The site on the core shell protein Gag P30 domain-containing protein of Chiloscyllium punctatum is mostly helical, with aromatic and aliphatic side chains lying among polar ones. A binder has to cover that greasy surface without stranding polar groups where neither water nor a partner can reach them. Here the binder is a 124-residue nanobody, numbered sequentially along its chain, as is the target.

Target sequence: MVILGIKEAAPRSQNFVKSFEVRQEKDETPSAFLKRLKEATRKYSGMDPDNPLAEGLLKVQFVTKSWPDIQKKLQKLDGWSERQMEELLREAQKVYVKRED

Starting nanobody: EVQLVESGGGLVRAGGSLRLSCAASLRTSDLRIILMGWFRQDPGKEREFVAAILWTGGVTSYPDSVKGRFTISKDNARNAVYLQMNNLKPEDTAVYYCAVFVLNLRIIEAGVYWGQGTQVTVSS

Predicted complex (target, then binder):
Amino acid sequence: MVILGIKEAAPRSQNFVKSFEVRQEKDETPSAFLKRLKEATRKYSGMDPDNPLAEGLLKVQFVTKSWPDIQKKLQKLDGWSERQMEELLREAQKVYVKRED
Amino acid sequence: EVQLVESGGGLVRAGGSLRLSCAASLRTSDLRIILMGWFRQDPGKEREFVAAILWTGGVTSYPDSVKGRFTISKDNARNAVYLQMNNLKPEDTAVYYCAVFVLNLRIIEAGVYWGQGTQVTVSS
């Protein structure tokens, strides 16, 4: 039964603060974390996460809500807020993979 | 801490215009504005995104319901945003809230702050 998807009409902005409560979880890869952030952005802010303005917001959330060691790596990148999300994700993955080794 | 002061709401007839203003006061030098925007809430409904502008570069975003009628602009020197609302419709009646999205550079944390809201009423 697929029909209930439409009952959650247009994106909601109630509890916009909730999108800032999403943090990288134990054992969560940076890619999976970014996916959850995009889902939270759509759900709580009402913005399409692929929108350029939403991307700027997502970069800040991705850097600030990652694990401390990933956060430290990313915040040291000169001009990190102006880098492409793909680059930030790549750098985060490097830290993630190193931890598992 | 951030304090937002909104103004410019009121009662207007359909087809009319209003301009909302919002100024942010940042209490510490550790805060950086990432974006500012406007949301609105009808009585009995959920808060709806209306307009936002990225603080650096000035990229804007609007939902289809207001695109072409509403324009957001900013004044970086005053930490202020403005919402020009043209061709207003009764459906635009709502409390309009200013929001600012900030990054705290000291603790590397992001947050959102809301204004008190300003009533916009569009009569037919």

Every structure here is modelled and every outcome is a computed rating of the interface, with no experiment to confirm either.

At the start, the nanobody's CDR1 lies against target L53, L57 and V60, and CDR2 meets target N51 and L53. CDR3 stretches from target F16 and F20 across to T64, Q75 and W80. Each variant is built on, and compared with, the incumbent, the best design up to that point.

## Variant 1: position 61

Changing S to W at position 61, in CDR2, leaves predicted binding about the same. The serine hydrogen-bonds to target N51 and rests on L53, whereas the tryptophan lies against target M47. Binder F49 also picks up target F16. The new nonpolar contacts seem to offset what is lost, and the starting design remains the incumbent.

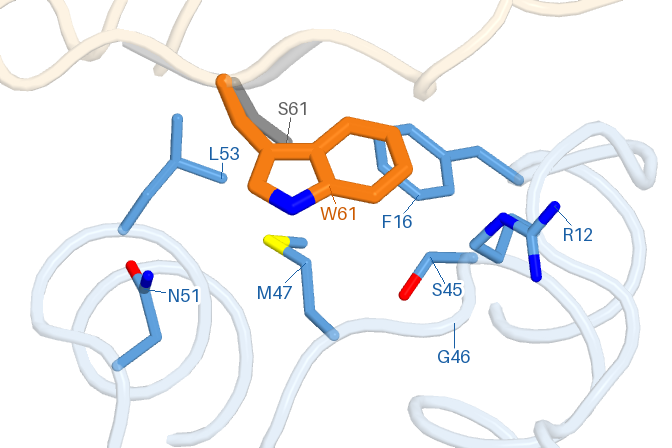
S to W at position 61 near target M47, N51 and L53, with the old binder laid onto the new pose, the old side chain gray, the new one orange and target residues blue. Throughout, dashed lines are the polar contacts of just the one model drawn; the description keeps to bonds found in a majority of the models.

## Variant 2: positions 35, 52 and 111

With L to I at position 35, A to T at position 52 and G to Y at position 111, the variant scores below the incumbent. Binder L35 normally covers target L53 and L57, A52 sits on target L53, and G111 grazes target F20. The variant has no reliable docking geometry. Branching close to the backbone at 35 or 52 could disturb the fit around target L53, but the three replacements cannot be separated.

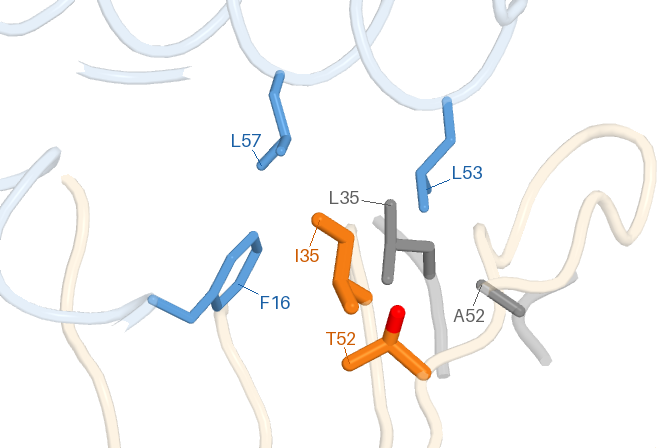
L to I at position 35 and A to T at position 52, with target F16, L53 and L57.

## Variant 3: positions 54 and 108

Predicted affinity is lower after L to I at position 54 and I to L at position 108. In the incumbent, L54 of CDR2 only brushes target L53, while I108 of CDR3 lies across target T64, Q71 and Q75. The variant cannot be placed with confidence. Both swaps merely move a branch point, so shape appears to matter at one position or both.

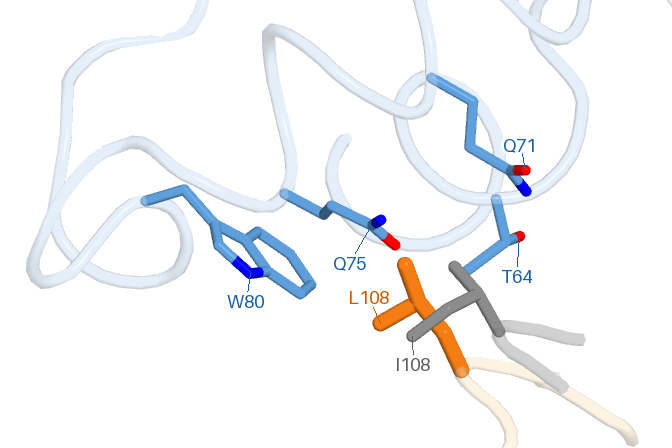
I to L at position 108, with target T64, Q71, Q75 and W80.

## Variant 4: positions 54 and 101

Pairing L to I at position 54 with F to H at position 101 comes out behind in the prediction, and the pose is uncertain. Binder F101, in CDR3, nestles against target F16 and F20, where a more polar imidazole would plausibly be less comfortable. However, this variant shares I54 with the previous one, so that replacement could account for both results.

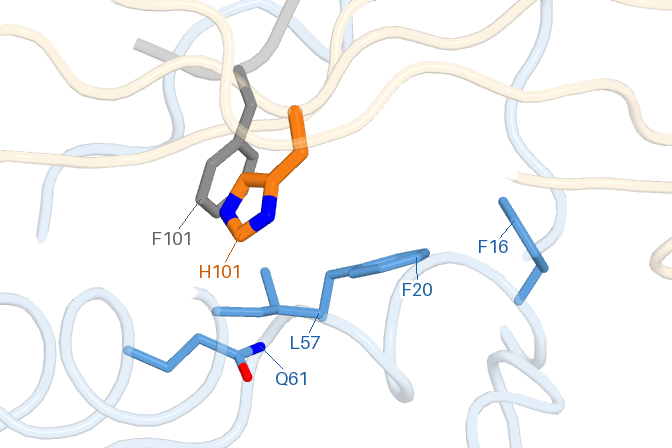
F to H at position 101, with target F16, F20, L57 and Q61.

## Variant 5: positions 61 and 111

S to W at position 61 together with G to Y at position 111 scores level with the incumbent and is not kept. The tryptophan again gives up the hydrogen bond to target N51, this time spreading over target G46, M47 and L53. Binder Y111 finds no lasting partner. Its apparent tolerance here points toward positions 35 and 52 as the trouble in variant 2.

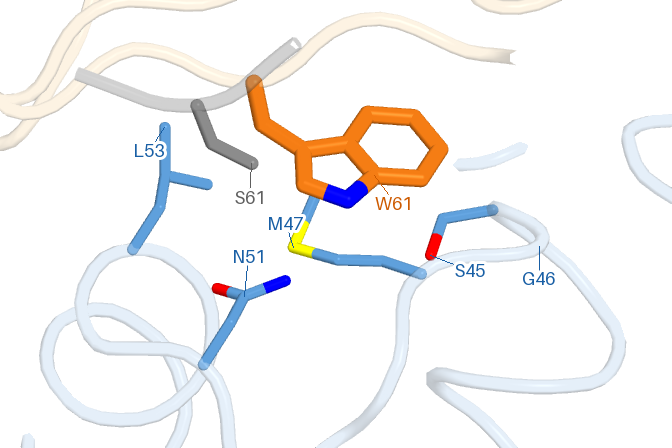
S to W at position 61, with target G46, M47, N51 and L53.

## Variant 6: position 35

On its own, L to Y at position 35 makes predicted binding weaker. The CDR1 leucine fits against target L53 and L57, and with tyrosine no dependable pose emerges. A rigid ring tipped with a hydroxyl is probably a poor match for this aliphatic surface.

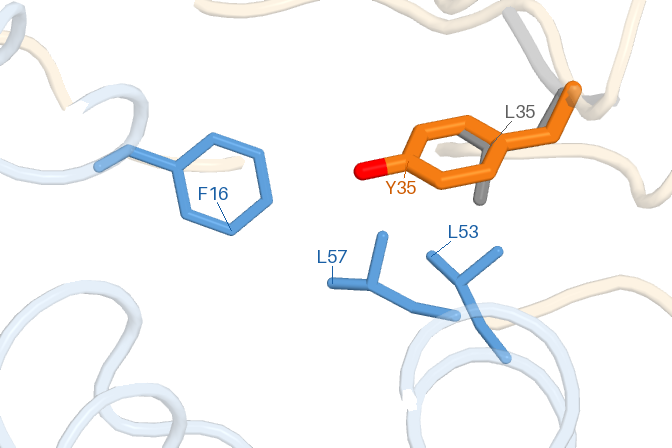
L to Y at position 35, with target F16, L53 and L57.

## Variant 7: position 109

Predicted affinity hardly moves with E to T at position 109, in CDR3, and the incumbent stands. The glutamate's salt bridges to target R23 and K65 vanish, leaving a threonine that just reaches target T64. Binder I108 loses target Q71 and A110 loses target F20, while F101 gains target V60. The salt bridges look dispensable, perhaps because water competes well for those charges.

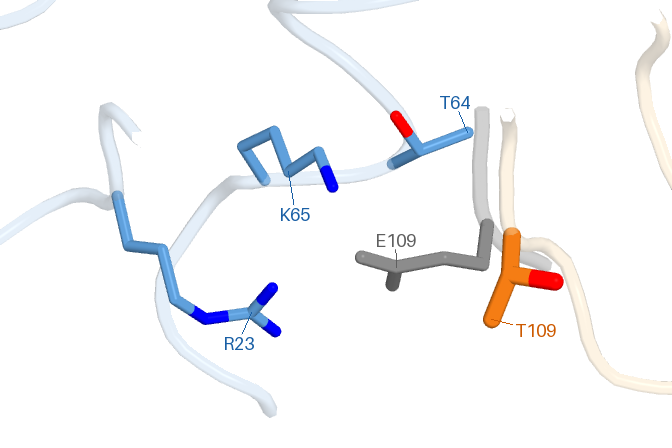
E to T at position 109, with target R23, T64 and K65.

## Variant 8: positions 59 and 61

The combination of V to W at position 59 and S to I at position 61 is inferior by the score. Binder V59 skims target P52 and L53, and S61 supplies the hydrogen bond to target N51. The variant has no trustworthy pose. Since losing that bond was tolerated earlier, bulk at 59 or branching at 61 is the likelier cause.

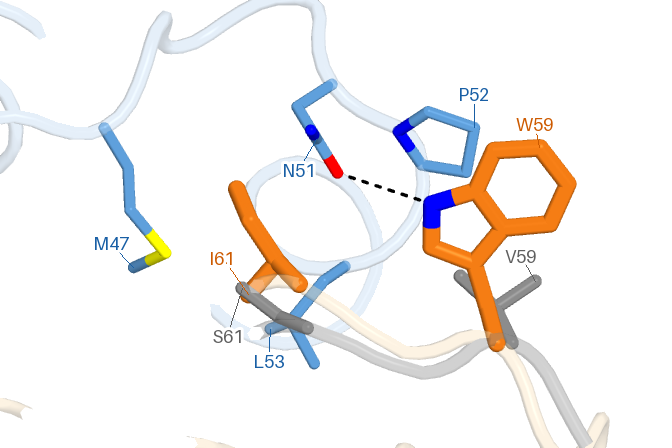
V to W at position 59 and S to I at position 61, with target M47, N51, P52 and L53.

## Variant 9: positions 34, 110 and 111

I to V at position 34, A to S at position 110 and G to E at position 111 together come out ahead in the prediction, giving a new incumbent. Binder V34 keeps the isoleucine's contact with target V60, and E111, like the glycine, scarcely meets target F20. Binder S110 stays against target F20 and adds a hydrogen bond to target T64 and a backbone hydrogen bond with K65. A small hydroxyl finding a partner is an attractive explanation, though this variant does not isolate it.

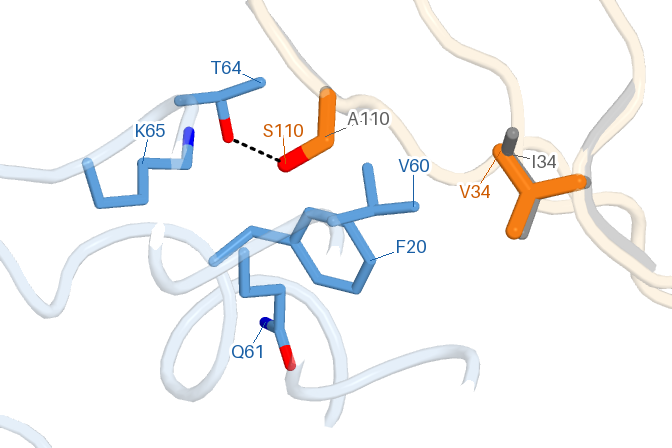
A to S at position 110 and I to V at position 34, with target F20, V60, T64 and K65.

## Variant 10: positions 59 and 61

Predicted binding is stronger with V to S at position 59 and S to W at position 61, and both are carried forward. The pose shifts. Binder S59 touches target P52 as well as L53, and W61 trades target N51 and L53 for G46 and M47. Binder L54 settles onto target L53, while W114 leaves target F16. Tryptophan at 61 made no difference earlier, so the gain may depend on the smaller residue at 59 or on the replacements inherited from variant 9.

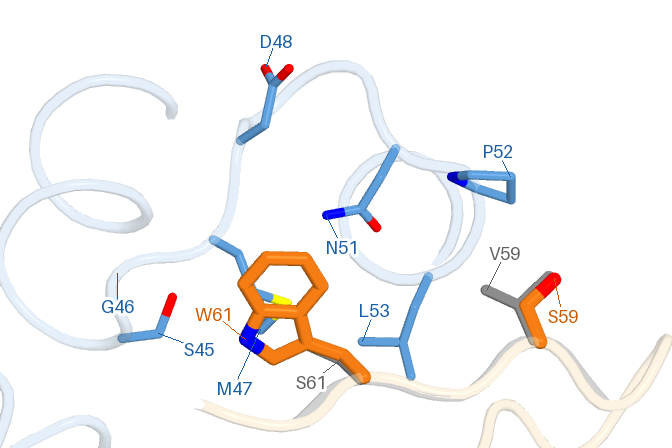
S to W at position 61 and V to S at position 59, with target G46, M47, P52 and L53 and the old binder laid onto the new pose.

## Variant 11: position 32

The variant carrying R to Y at position 32 scores below the incumbent. Neither side chain at this CDR1 position holds a steady contact with the target, so the contacts do not explain the loss.

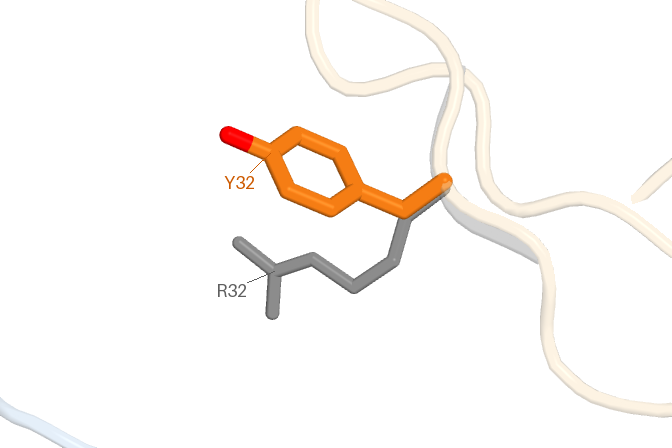
R to Y at position 32, with the old binder laid onto the new pose and no target residue near enough to draw.

## Variant 12: positions 54, 59 and 110

After L to F at position 54, S to D at position 59 and S to T at position 110, predicted affinity is much lower. In a shifted pose, binder F54 meets target L57 instead of L53 and G56, D59 keeps target L53 but loses P52, and W61 gains target S45. Binder T110 preserves the hydrogen bond to target T64. Suspicion therefore falls on CDR2, where a larger ring and a charge beside a target leucine could each be costly.

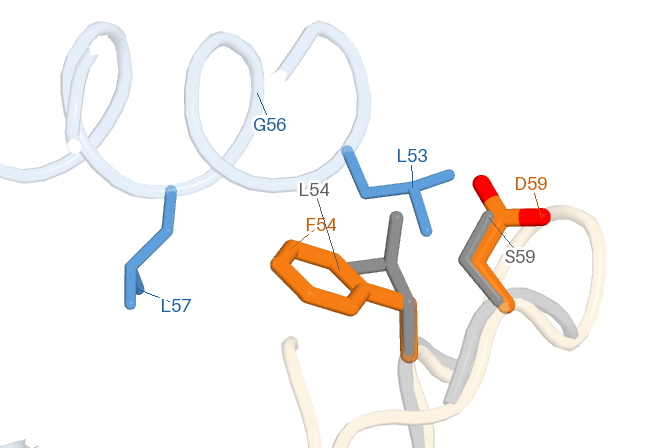
L to F at position 54 and S to D at position 59, with target L53, G56 and L57 and the old binder laid onto the new pose.

## Variant 13: positions 32, 59 and 110

R to L at position 32, S to G at position 59 and S to D at position 110 put the variant far behind in the prediction, with no credible pose. Binder R32 has no steady contact to lose, but glycine removes the side chain that meets target P52 and L53. Aspartate puts a charge where serine bonds to target T64. Any of the three may contribute.

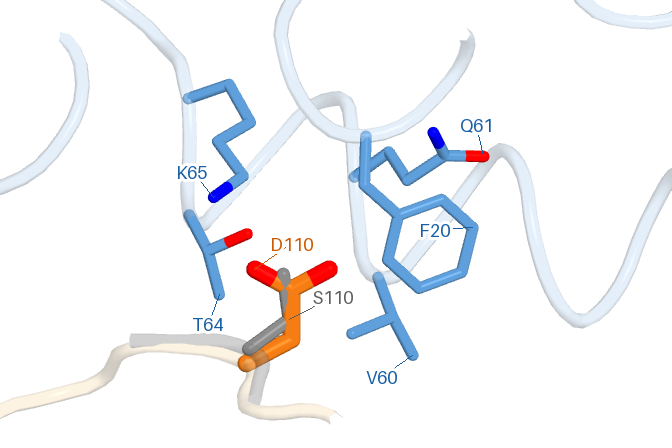
S to D at position 110, with target F20, V60, T64 and K65 and the variant laid onto the earlier design's pose.

## Variant 14: positions 35, 54 and 108

With L to W at position 35, L to F at position 54 and I to L at position 108, predicted binding is far weaker. Yet the interface looks fuller. Binder W35 reaches beyond target L57 to F16 and F20, and L108 adds target V63 and T64 while retaining Q71 and Q75. Binder W61 gains target L53, and S110 recovers a backbone hydrogen bond with target K65. Binder F54 keeps target L53 but loses G56. The contacts do not account for so large a drop, although F54 also appears in variant 12.

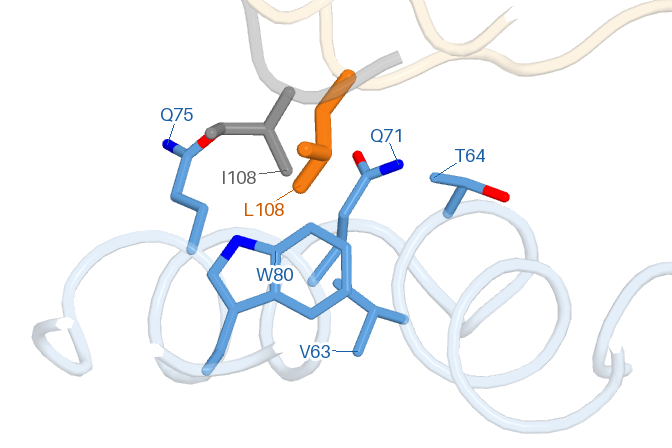
I to L at position 108, with target V63, T64, Q71, Q75 and W80.

## Variant 15: position 54

Alone, L to M at position 54 is inferior by the score. The leucine covers target L53 and G56, while methionine slides to target G56 and L57. Every variant that alters this position has lost ground, which suggests that leucine's particular shape suits the spot beside target L53.

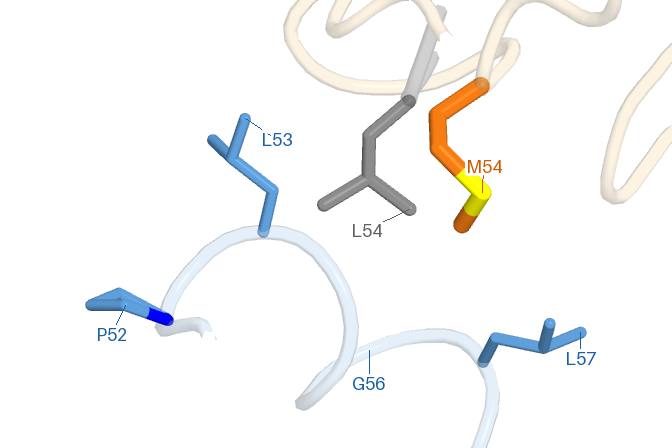
L to M at position 54, with target L53, G56 and L57.

## Variant 16: position 112

V to L at position 112, in CDR3, makes predicted affinity much higher, and this variant becomes the incumbent. The valine only grazes target V17, whereas the longer leucine lies against target F20. Binder F101 also gains target Q61, and S110 forms the backbone hydrogen bond with target K65. The extra reach seems to cover the aromatic ring and help seat the whole loop.

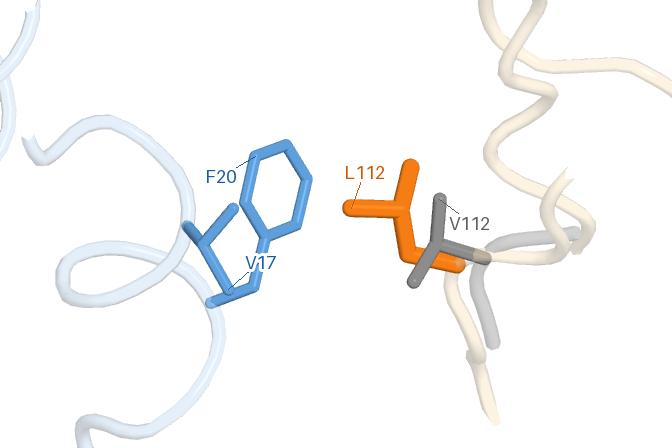
V to L at position 112, with target V17 and F20.

## Variant 17: position 110

With S to R at position 110, the design scores far below the incumbent. The serine sits tight against target T64, hydrogen-bonding to it and, through a backbone bond, to target K65. Arginine yields no convincing pose. It is probably too long for the space, and nearby target R23 and K65 may repel its charge.

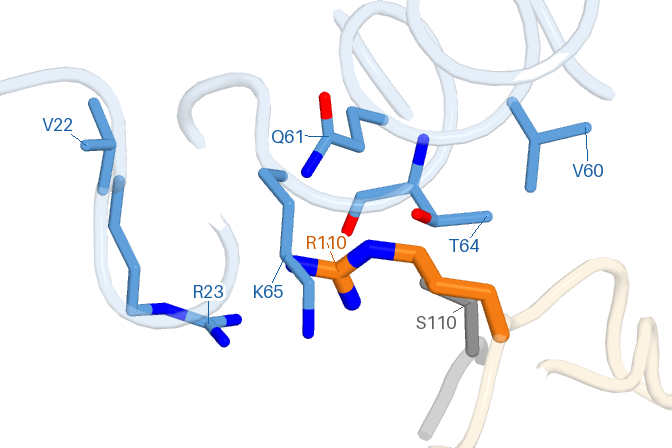
S to R at position 110, with target R23, T64 and K65 and the variant laid onto the earlier design's pose.

## Variant 18: positions 61 and 101

Predicted binding is much weaker after W to L at position 61 and F to M at position 101. Binder L61 keeps target M47 but loses G46, and M101 keeps target F20, L57 and Q61 but loses V60. Binder L103 also leaves target V60, and S110 loses its backbone bond with target K65. Broad rings seem to cover these surfaces better than aliphatic chains, though the share of each replacement is unknown.

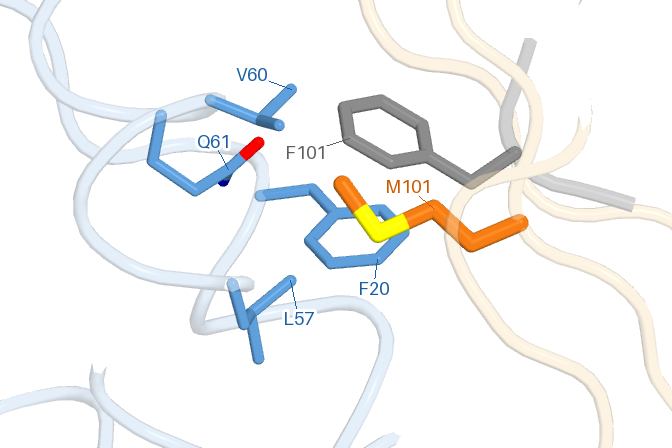
F to M at position 101, with target F20, L57, V60 and Q61.

## Variant 19: position 110

S to Y at position 110 comes out far behind in the prediction. No reliable pose remains in which to look for the serine's bonds to target T64 and K65. Tyrosine keeps a hydroxyl but carries it on a large ring, so, as with arginine, lack of room is the likely problem.

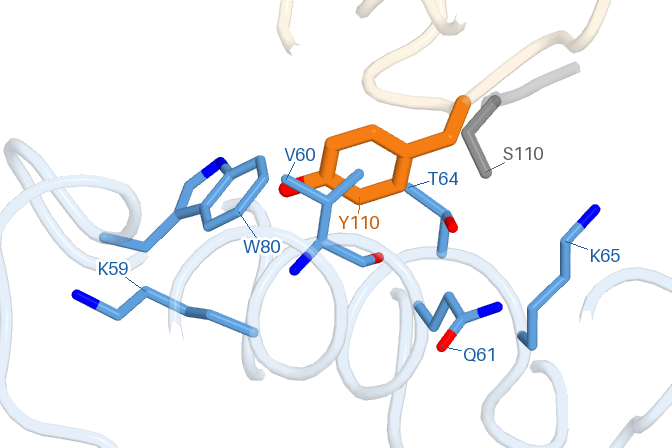
S to Y at position 110, with target V60, T64 and K65 and the variant laid onto the earlier design's pose.

## What the target wants

The best design is variant 16, which carries V34, S59, W61, S110, E111 and L112. Its modelled interface is confident, and it scores far above the start.

Final nanobody: EVQLVESGGGLVRAGGSLRLSCAASLRTSDLRIVLMGWFRQDPGKEREFVAAILWTGGSTWYPDSVKGRFTISKDNARNAVYLQMNNLKPEDTAVYYCAVFVLNLRIIESELYWGQGTQVTVSS

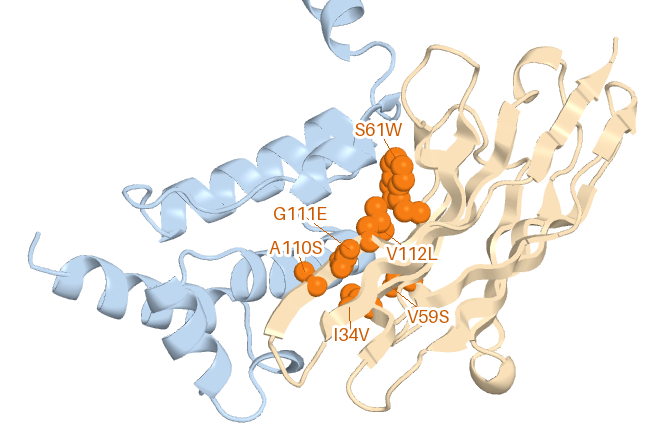
The whole final complex, with the target pale blue, the binder pale orange and the side chains that differ from the start as orange spheres.

The predictions favor close-fitting nonpolar cover of target F20, L57 and V60. Binder F101 spans all three, supported by V34, L35 and L103, the last also reaching target W80. The clearest single gain comes from a leucine at binder position 112, long enough to meet target F20. At binder position 110 they favor a small side chain, with serine able to hydrogen-bond to target T64, and neighboring I108 rests on target T64 and Q75.

In CDR2 they favor keeping leucine at 54 against target L53 and G56, and pairing a small serine at 59 with a tryptophan at 61 that lies over target G46 and M47. The binder's framework also takes part, with F39 and F49 on target F16, W114 on target V17, and E46, E48 and F49 along target S13 to N15, although no variant tests these positions.

The replacements to avoid, by these predictions, are bulky residues at binder position 110, tyrosine at 32 or 35, and methionine at 54. Other substitutions at 54 and those at 101 fare poorly too, but only in combinations. The starting salt bridges from binder E109 appear to count for little, and extra contacts alone are no assurance of stronger predicted binding.